Reading the interface between a minibinder and a HEPN domain protein

The target is a HEPN domain-containing protein from Pseudomonadota, or possibly one domain of it: MDEKNNHYKELMSRMNSAHDQQFYLEACWFAYTVLEDRLLSALRQSGGPTYANHRPIRMLGKKMQEIRQRKRNDALLAAYFDDPLMDRIHKWKEDRNDLTHAMADGTKTMAEVDKAAYLLSMSAKKLVKDVCAAARRLKKNREKA

The starting design is a minibinder of 63 residues: MKTIKEILEESDEIGIMAAKDVLAMLTGEDKSDIDPFEIELNEEQEKKFINFMEIFRKFSKKS

Structure prediction before any mutation:
């Protein structure tokens, strides 16, 4: 099973560039896309990218839920996507979703959006690196087995 | 105020990705099944989409 390393690495590069140019919302959306891609990679390395009935696992939250279930019977998945990492992904996802709702509902000022986007983007840079490393290690160790 | 189609036509790749995410959140549809140019929104969903995209575009790289 091949993983397209260039795709997510390009997304990470665009995330970092957007953040450095102070386009924090764009950086957050690149980060979200990297997380979706890397969790899909983890699923491919741990029983496949679909539910048992072959339906796609599309939503980031659903991917996380399925990873948590598969960890019960997959020691490598559990070792690299441990509970602390999964909790960090969940918190970040919830914060990004909250910001999305606030923007759509108009419940934050432009200054509040900018501050929230900055903080979310800062935390994303570290989280995305850790998730990419976990996905890479899982794939490499799965290939050795 | 710009129309949904004008907003989408002026959006770059990341803007379209954000549009699909917020449409999925508003409608409950899977974002990979959404054509943002064809999706039908009720009045409330349309207002929220426009609100989101107007803010997103203000914090985006402009040409």
């Amino acid at each position: 099973m091949d993983e397209k390393n260039n795709h997510y690495k390009e997304l990470m590069s665009r995330m970092n560039s957007a953040h450095d140019q102070q386009f924090y919302l764009e950086a957050c959306w690149f980060a979200y896309t990297v997380l979706e891609d890397r969790l899909l990679s983890a699923l491919r390395q741990s029983g496949g990218p679909t539910y048992a009935n072959h339906r796609p696992i599309r939503m980031l939250g659903k991917k996380m839920q399925e990873i948590r279930q598969r960890k019960r019977n997959d020691a490598l998945l559990a070792a690299y996507f441990d509970d602390p990492l999964m909790d960090r992904i969940h918190k970040w996802k919830e914060d990004r979703n909250d910001l999305t709702h606030a923007m759509a509902d108009g419940t934050k000022t432009m200054a509040e959006v900018d501050k929230a986007a900055y903080l979310l983007s800062m935390s994303a840079k570290k989280l995305v690196k850790d998730v990419c490393a976990a996905a890479r290690r899982l794939k490499k160790n799965r290939e050795k087995a | 105020m710009k129309t949904i189609k004008e907003i989408l036509e002026e959006s770059d790749e990341i803007g379209i990705m954000a549009a699909k995410d917020v449409l999925a959140m508003l409608t409950g549809e899977d974002k990979s099944d959404i054509d943002p140019f064809e999706i039908e929104l009720n009045e409330e969903q349309e207002k929220k989409f426009i609100n989101f995209m107007e803010i997103f575009r203000k914090f985006s790289k402009k040409s």

The site is mostly helical. Helix 2 of the binder lies against target Trp29, Phe30, Thr33 and Thr100, while helix 3 meets Trp29 along with Leu25, Met103, Ala104, Met110 and Val113. The target also presents charged side chains, including Arg14, Glu26, Glu36, Arg58, Arg96 and Asp105.

All structures here are generated by a model, and every effect on binding is predicted from them rather than measured. Each candidate is made from and compared with the parent, the best design so far. Mutations always refer to the binder.

Candidate 1 carries D30E/S60D, and computed binding goes down. In the binder's loops, Glu30 reaches target Met59, which Asp30 only grazes, but Asp60 gives up the hydrogen bond from Ser60 to target Glu26. It also brings a negative charge close to that glutamate, so repulsion may outweigh the new packing.

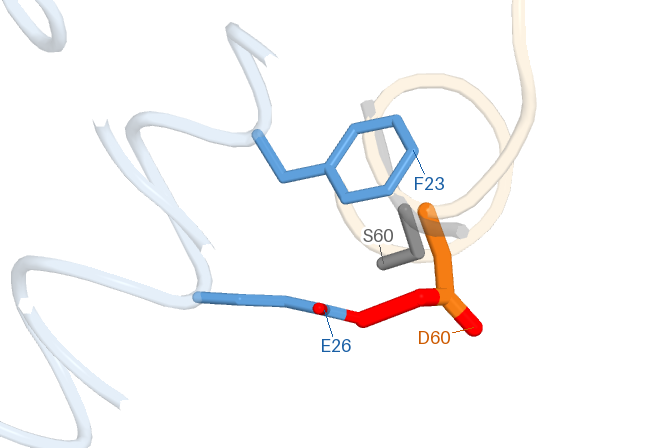
S60D beside target Phe23 and Glu26, with the old side chain in gray, the new one in orange and target residues in blue. Dashes in these pictures mark polar contacts in a single prediction; the text counts only contacts that most of the models share.

Candidate 2, E13Q/I14W, is predicted to weaken binding greatly. In helix 2, neutral Gln13 loses the salt bridge to target Arg14. Binder Ile14 rests against target Glu26, Trp29 and Phe30, whereas the larger tryptophan meets Leu11 and Phe30. Binder Phe56 and Ser60 also lose interactions with Glu26, which suggests that the extra bulk disturbs the surrounding fit.

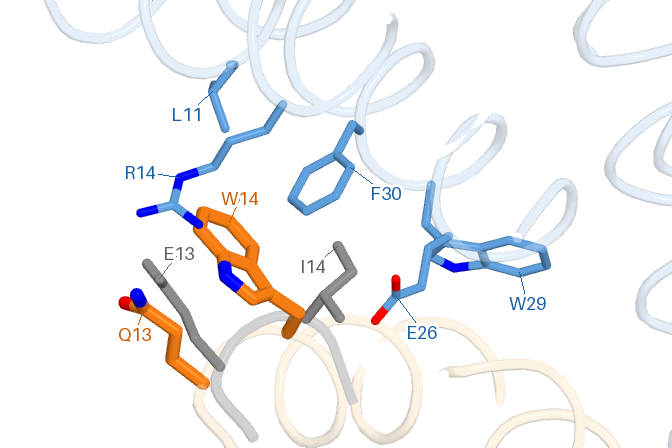
I14W and E13Q with target Leu11, Arg14, Glu26, Trp29 and Phe30.

With F52Y/I55M, candidate 3 shows a large fall in computed binding. In helix 3, Tyr52 keeps target Thr100, Met103 and Ala104 but leaves Trp29, and Met55 leaves target Met110. Binder Ala18, Asp21 and Phe56 lose their interactions with Trp29 too, although Met17 picks it up. The added hydroxyl may fit poorly in this largely nonpolar spot, but its effect is not isolated.

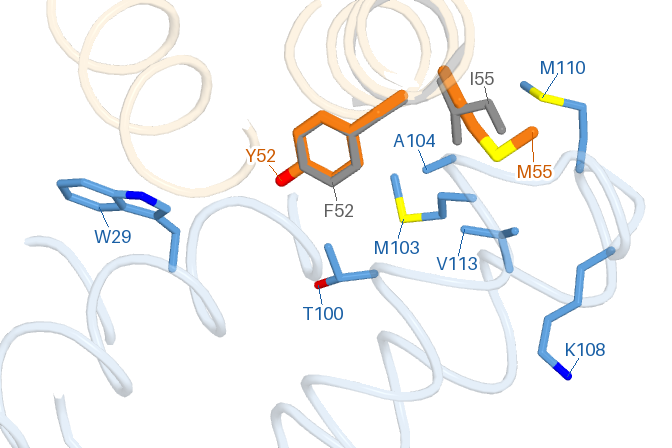
F52Y and I55M among target Trp29, Thr100, Met103, Ala104, Met110 and Val113.

Candidate 4, I14R/F59M, is predicted to be very damaging. The binder's new arginine no longer touches target Trp29, and Met59 in helix 3 lacks the phenylalanine's contact with target Val113. Binder Lys61 also comes away from target Phe23 and Glu26. Both replacements are flexible chains, which plausibly cover these surfaces less well than a branched side chain and a ring.

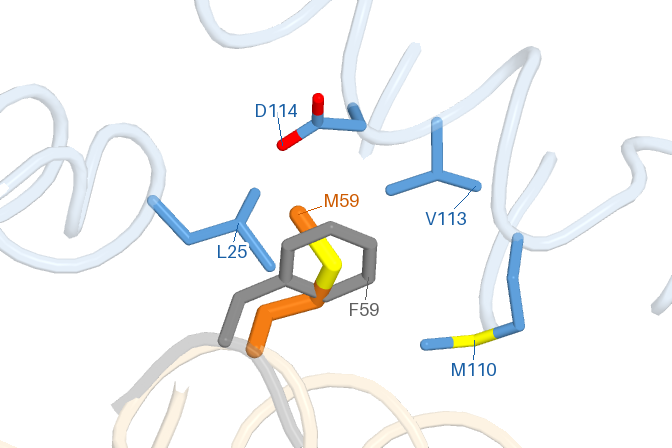
F59M with target Leu25, Met110, Val113 and Asp114.

Candidate 5 introduces D12H/K31H and lowers computed binding. Neither loop histidine holds a stable contact with the target. Replacing Asp12 removes a negative charge near target Glu26, but replacing Lys31 removes a salt bridge to target Glu36. Histidine is shorter than lysine and mostly uncharged at neutral pH, so the missing bridge is the likelier cost.

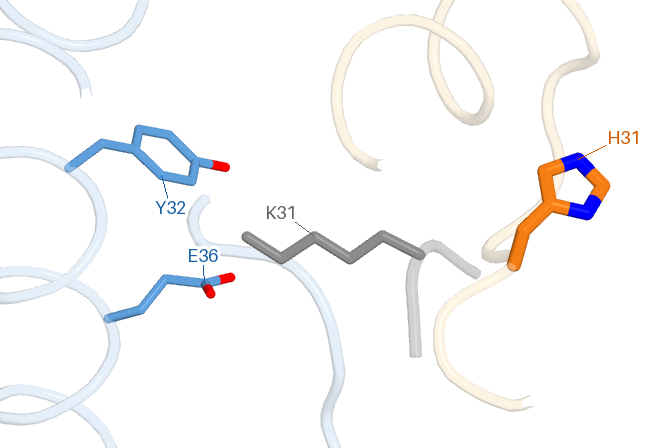
K31H beside target Tyr32 and Glu36.

In candidate 6, M17T/K48D is predicted to weaken binding. The short Thr17 in helix 2 only brushes target Thr33, where methionine packs. Asp48 in helix 3 stays against target Ala104, but the reversed charge ends the salt bridge to target Asp105. Binder Ser60 loses its hydrogen bond as well, and any of these losses could contribute.

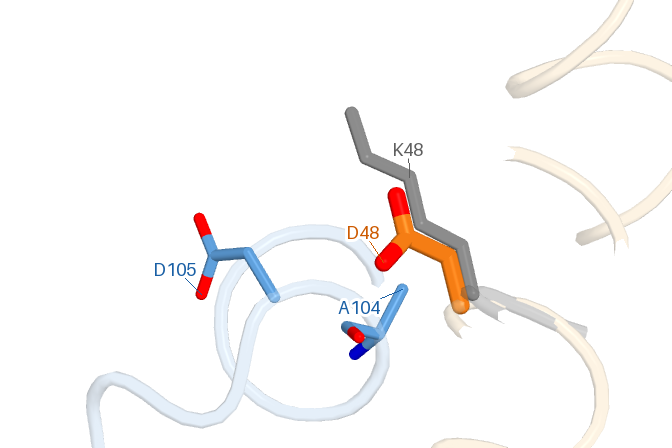
K48D next to target Ala104 and Asp105.

Candidate 7, I14V/K61P, leaves computed binding about unchanged. Valine is isoleucine shortened by a carbon, and it keeps target Glu26 and Phe30 while letting go of Trp29. Near the binder's C terminus, Pro61 lies against target Phe23 and Glu26 without the earlier backbone hydrogen bond, and binder Phe56 gains target Met103. These small exchanges appear to balance, and the parent stays.

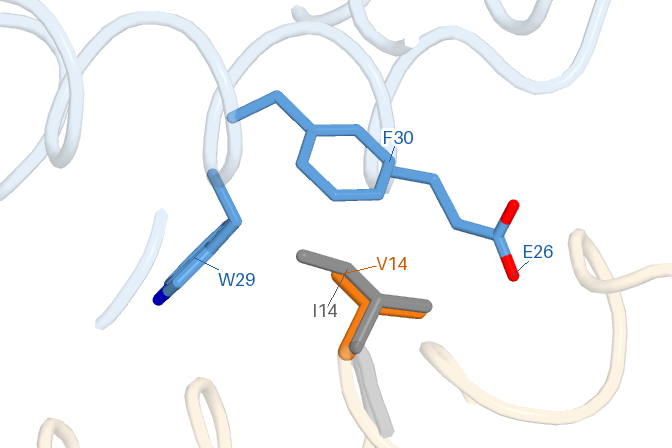
I14V with target Glu26, Trp29 and Phe30.

M25L/F56W, candidate 8, is predicted to be tolerated, with no clear gain, and is not kept. Leu25 in binder helix 2 retains target Thr100 but loses Asn97 and His101. Trp56 in helix 3 covers target Leu25, Glu26 and Trp29 just as phenylalanine does, so there seems to be room for a larger ring.

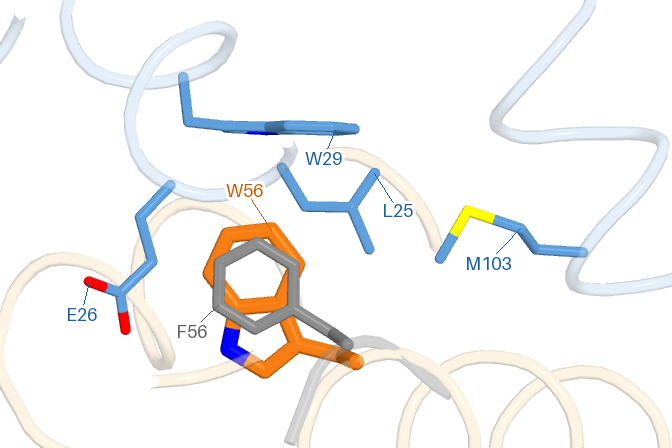
F56W among target Leu25, Glu26, Trp29 and Met103.

Candidate 9 carries A18F/K61N, and computed binding drops steeply. Binder Ala18 sits directly against target Trp29. Phenylalanine there spreads onto target Leu25 and Glu26, while binder Ile14, a helical turn away, loses Glu26 and Trp29. The ring appears to gain its contacts by crowding out a neighbor. Asn61 also has no lasting hold on the target, which may add to the loss.

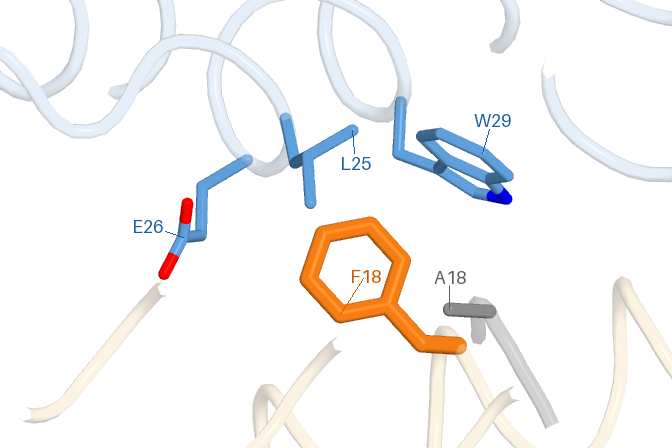
A18F with target Leu25, Glu26 and Trp29.

For candidate 10, I14E/A18Y, the prediction is much weaker binding. The binder cannot be placed reliably, so there are no new contacts to interpret. In the parent both positions touch target Trp29, and Ile14 also touches Glu26. A negative charge near that glutamate and a ring in an alanine's space are both plausible causes.

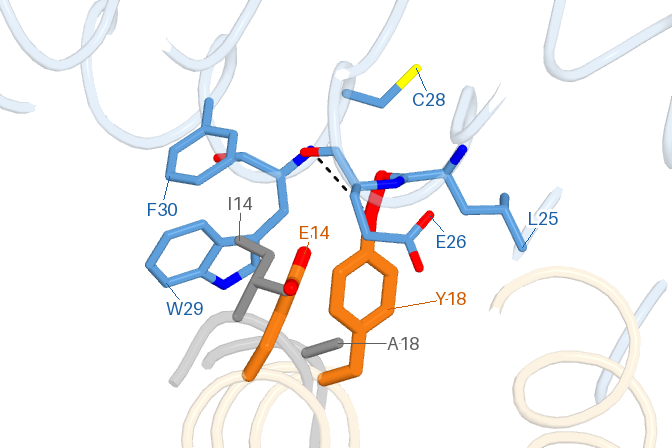
I14E and A18Y with target Leu25, Glu26, Trp29 and Phe30.

Candidate 11, I14E/V22A, sends computed binding far down. Binder Glu14 forms a salt bridge with target Arg14 and keeps Phe30, but leaves Glu26 and Trp29. Further along helix 2, Ala22 lacks valine's contact with target Thr100, and binder Ser60 loses its hydrogen bond. The new charge pair apparently cannot repay these losses.

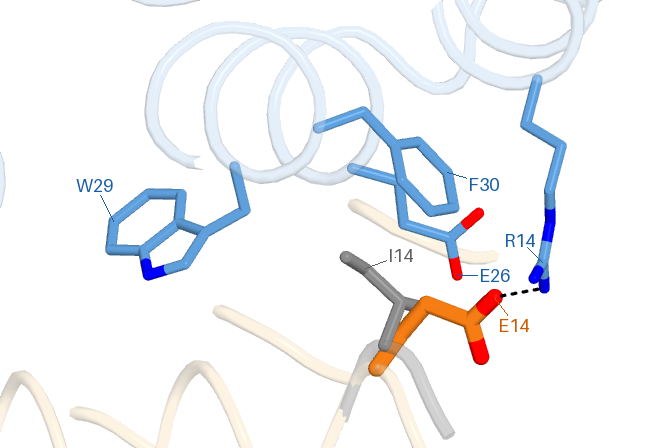
I14E beside target Arg14, Glu26, Trp29 and Phe30.

In candidate 12, S32K/F52Q is predicted to be severely damaging. No dependable bound arrangement emerges, so any explanation rests on the parent. There, binder Phe52 nestles among target Trp29, Thr100, Met103 and Ala104, a setting that probably suits polar glutamine poorly. Lys32 would also put a positive charge near target Arg58, the hydrogen-bond partner of Ser32.

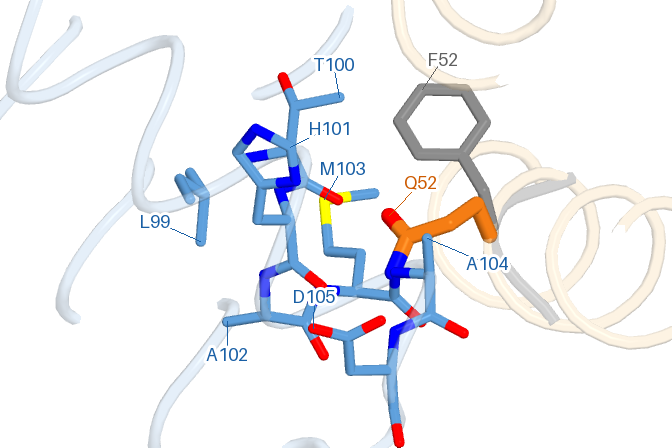
F52Q laid onto the parent's pose, with target Thr100, Met103, Ala104 and their neighbors.

Candidate 13 carries I14V/S32Y, and computed binding goes up. Binder Tyr32 trades serine's hydrogen bond to target Arg58 for one to Glu36, and lies against Arg58 and Met59. Tyrosine offers a broad ring and a far-reaching hydroxyl, which suit this mixed surface. Val14 again releases target Trp29, while binder Met17, Lys31 and Phe56 gain packing on target Trp29, Met59 and Met103, respectively. Since I14V also appears in the neutral candidate 7, tyrosine is the likelier source of the gain, though neither is tested alone. This candidate becomes the parent.

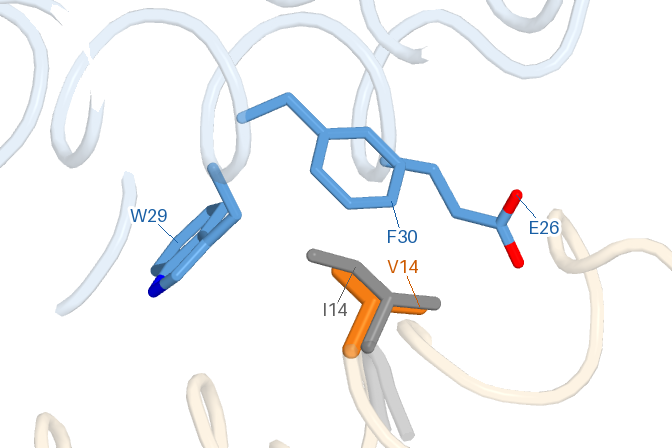
I14V shown with target Glu26, Trp29 and Phe30.

Candidate 14 adds D21T/F56W and is predicted to be advantageous. Thr21 in helix 2 gives up aspartate's salt bridge to target Arg96, but keeps the hydrogen bond to Trp29 and now packs against it too, as a side chain with both hydroxyl and methyl groups can. Trp56 holds target Leu25, Glu26 and Trp29 but not Met103, and binder Ser60 leaves Glu26. A closer fit around Trp29 may outweigh the losses, although the credit cannot be divided. Both mutations join I14V/S32Y in the new parent.

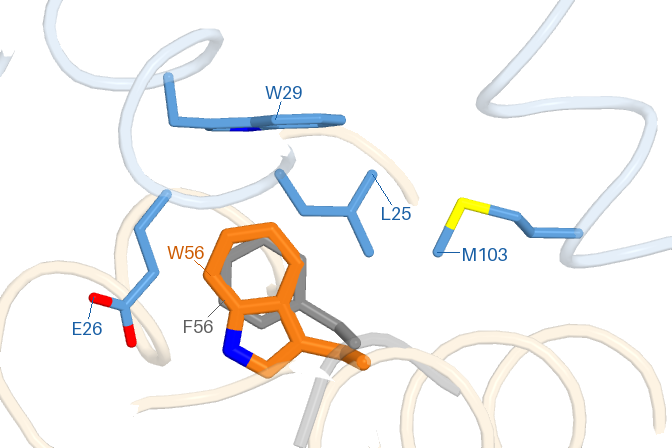
F56W shown with target Leu25, Glu26, Trp29 and Met103.

With N51D/F59Y, candidate 15 is predicted to bind more weakly than this parent. Asp51 in helix 3 loses asparagine's hydrogen bond to the backbone of target Ala104, perhaps because a carboxylate cannot donate one. Tyr59 gains hydrogen bonds to target Asp114, including its backbone, but loses Val113. The added polar contacts seem not to compensate for what is given up.

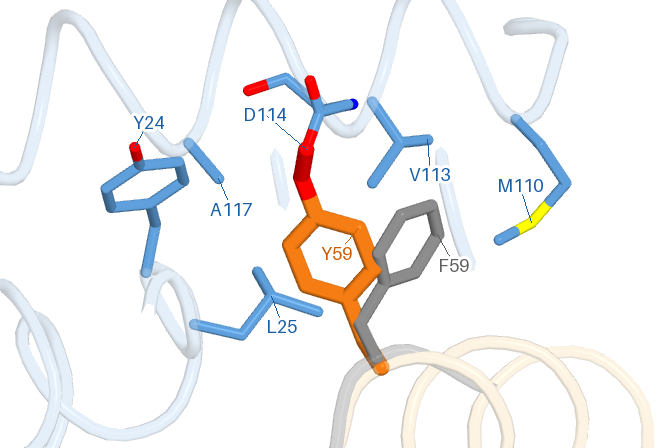
F59Y among target Leu25, Met110, Val113 and Asp114.

Candidate 16, F52D/K61L, reduces computed binding sharply. The modelled placement is too uncertain to read contacts from. Aspartate would put a short, charged group where the parent's ring meets target Trp29 and Met103, and burying a charge is usually costly. Leu61 replaces a residue that touches target Phe23 and Glu26, and its share is unknown.

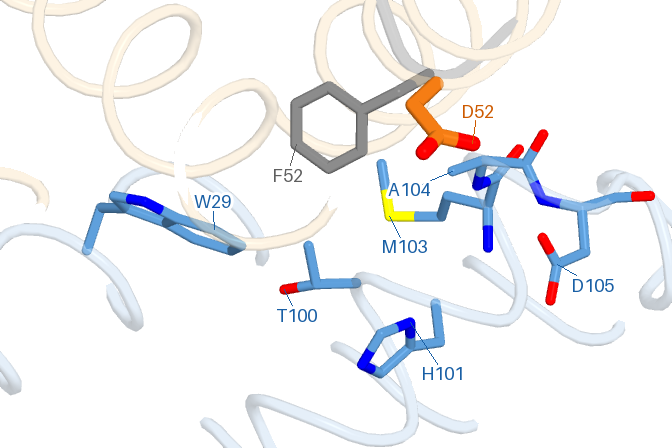
F52D laid onto the parent's pose, with target Trp29, Thr100, Met103 and Ala104.

In candidate 17, N51Q/K61P makes little difference to computed binding, and the parent is retained. Gln51 loses packing on target Ala104 but preserves the hydrogen bond to its backbone, consistent with the amide being the useful feature. Pro61 again stays on target Phe23 and exchanges a backbone hydrogen bond to Glu26 for packing.

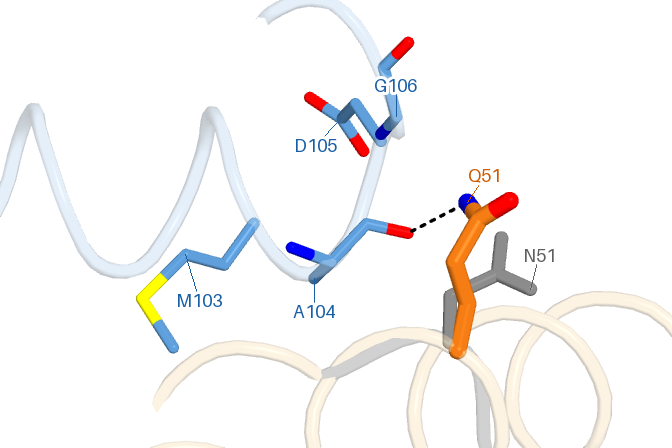
N51Q near target Met103, Ala104, Asp105 and Gly106.

Candidate 18, D12N/N51Q, is predicted to be tolerated without improving on the parent. Gln51 again bonds to the backbone of target Ala104, and binder Trp56 picks up target Met103. Asn12 removes the like charge near target Glu26 and only skims that residue. The lack of a gain suggests that this repulsion is minor.

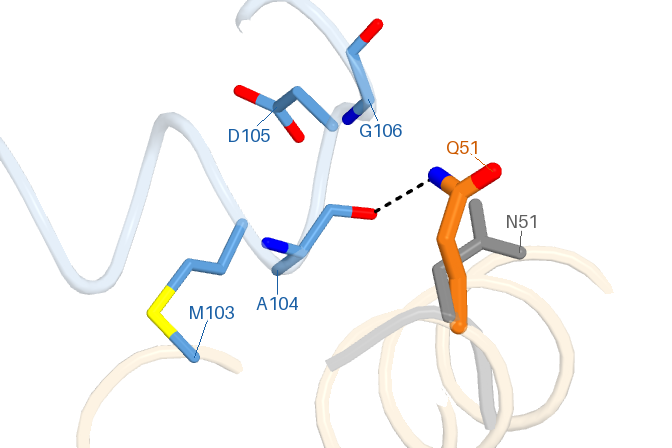
N51Q shown with target Met103, Ala104, Asp105 and Gly106.

The best design overall is candidate 14, which carries I14V/D21T/S32Y/F56W. Its interface is modelled with confidence, and its predicted binding is far better than that of the starting design.

Its sequence is: MKTIKEILEESDEVGIMAAKTVLAMLTGEDKYDIDPFEIELNEEQEKKFINFMEIWRKFSKKS

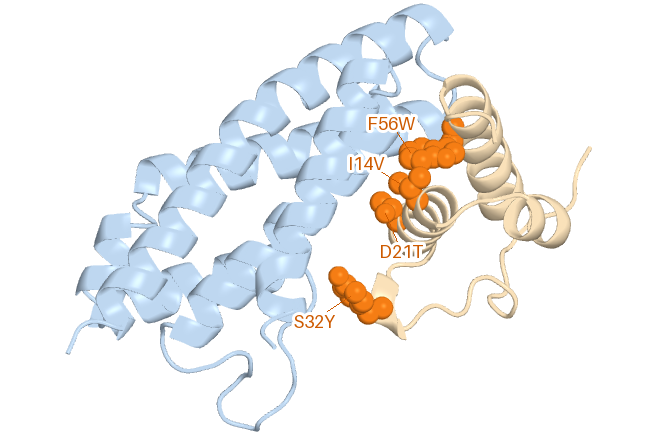
The whole final complex, with the target in pale blue, the binder in pale orange and the side chains of I14V/D21T/S32Y/F56W as orange spheres.

The predictions favor a close, largely nonpolar fit around target Trp29 and the nearby Leu25, Met103, Met110 and Val113. Because the mutations come in pairs, each positional preference is an inference. On binder helix 2, the favored pattern is valine or isoleucine at 14, a small residue at 18, and a side chain at 21 that can both hydrogen-bond to Trp29 and pack on it, with Met17 and Val22 in support. On helix 3, it is phenylalanine at 52 and 59, isoleucine at 55, an aromatic ring at 56, and an amide at 51 facing the backbone of target Ala104.

Around this core, the predictions favor a binder tyrosine at 32 against target Glu36, Arg58 and Met59. They also favor keeping the salt bridges from binder Glu13, Lys31 and Lys48 to target Arg14, Glu36 and Asp105, respectively. Binder positions 12, 25 and 61 appear to accept asparagine, leucine and proline, in that order. The changes to avoid, on these predictions, are charge or great bulk at 14, rings at 18, polar groups at 52, an acid at 60 beside target Glu26, and trades of core packing for a new polar contact.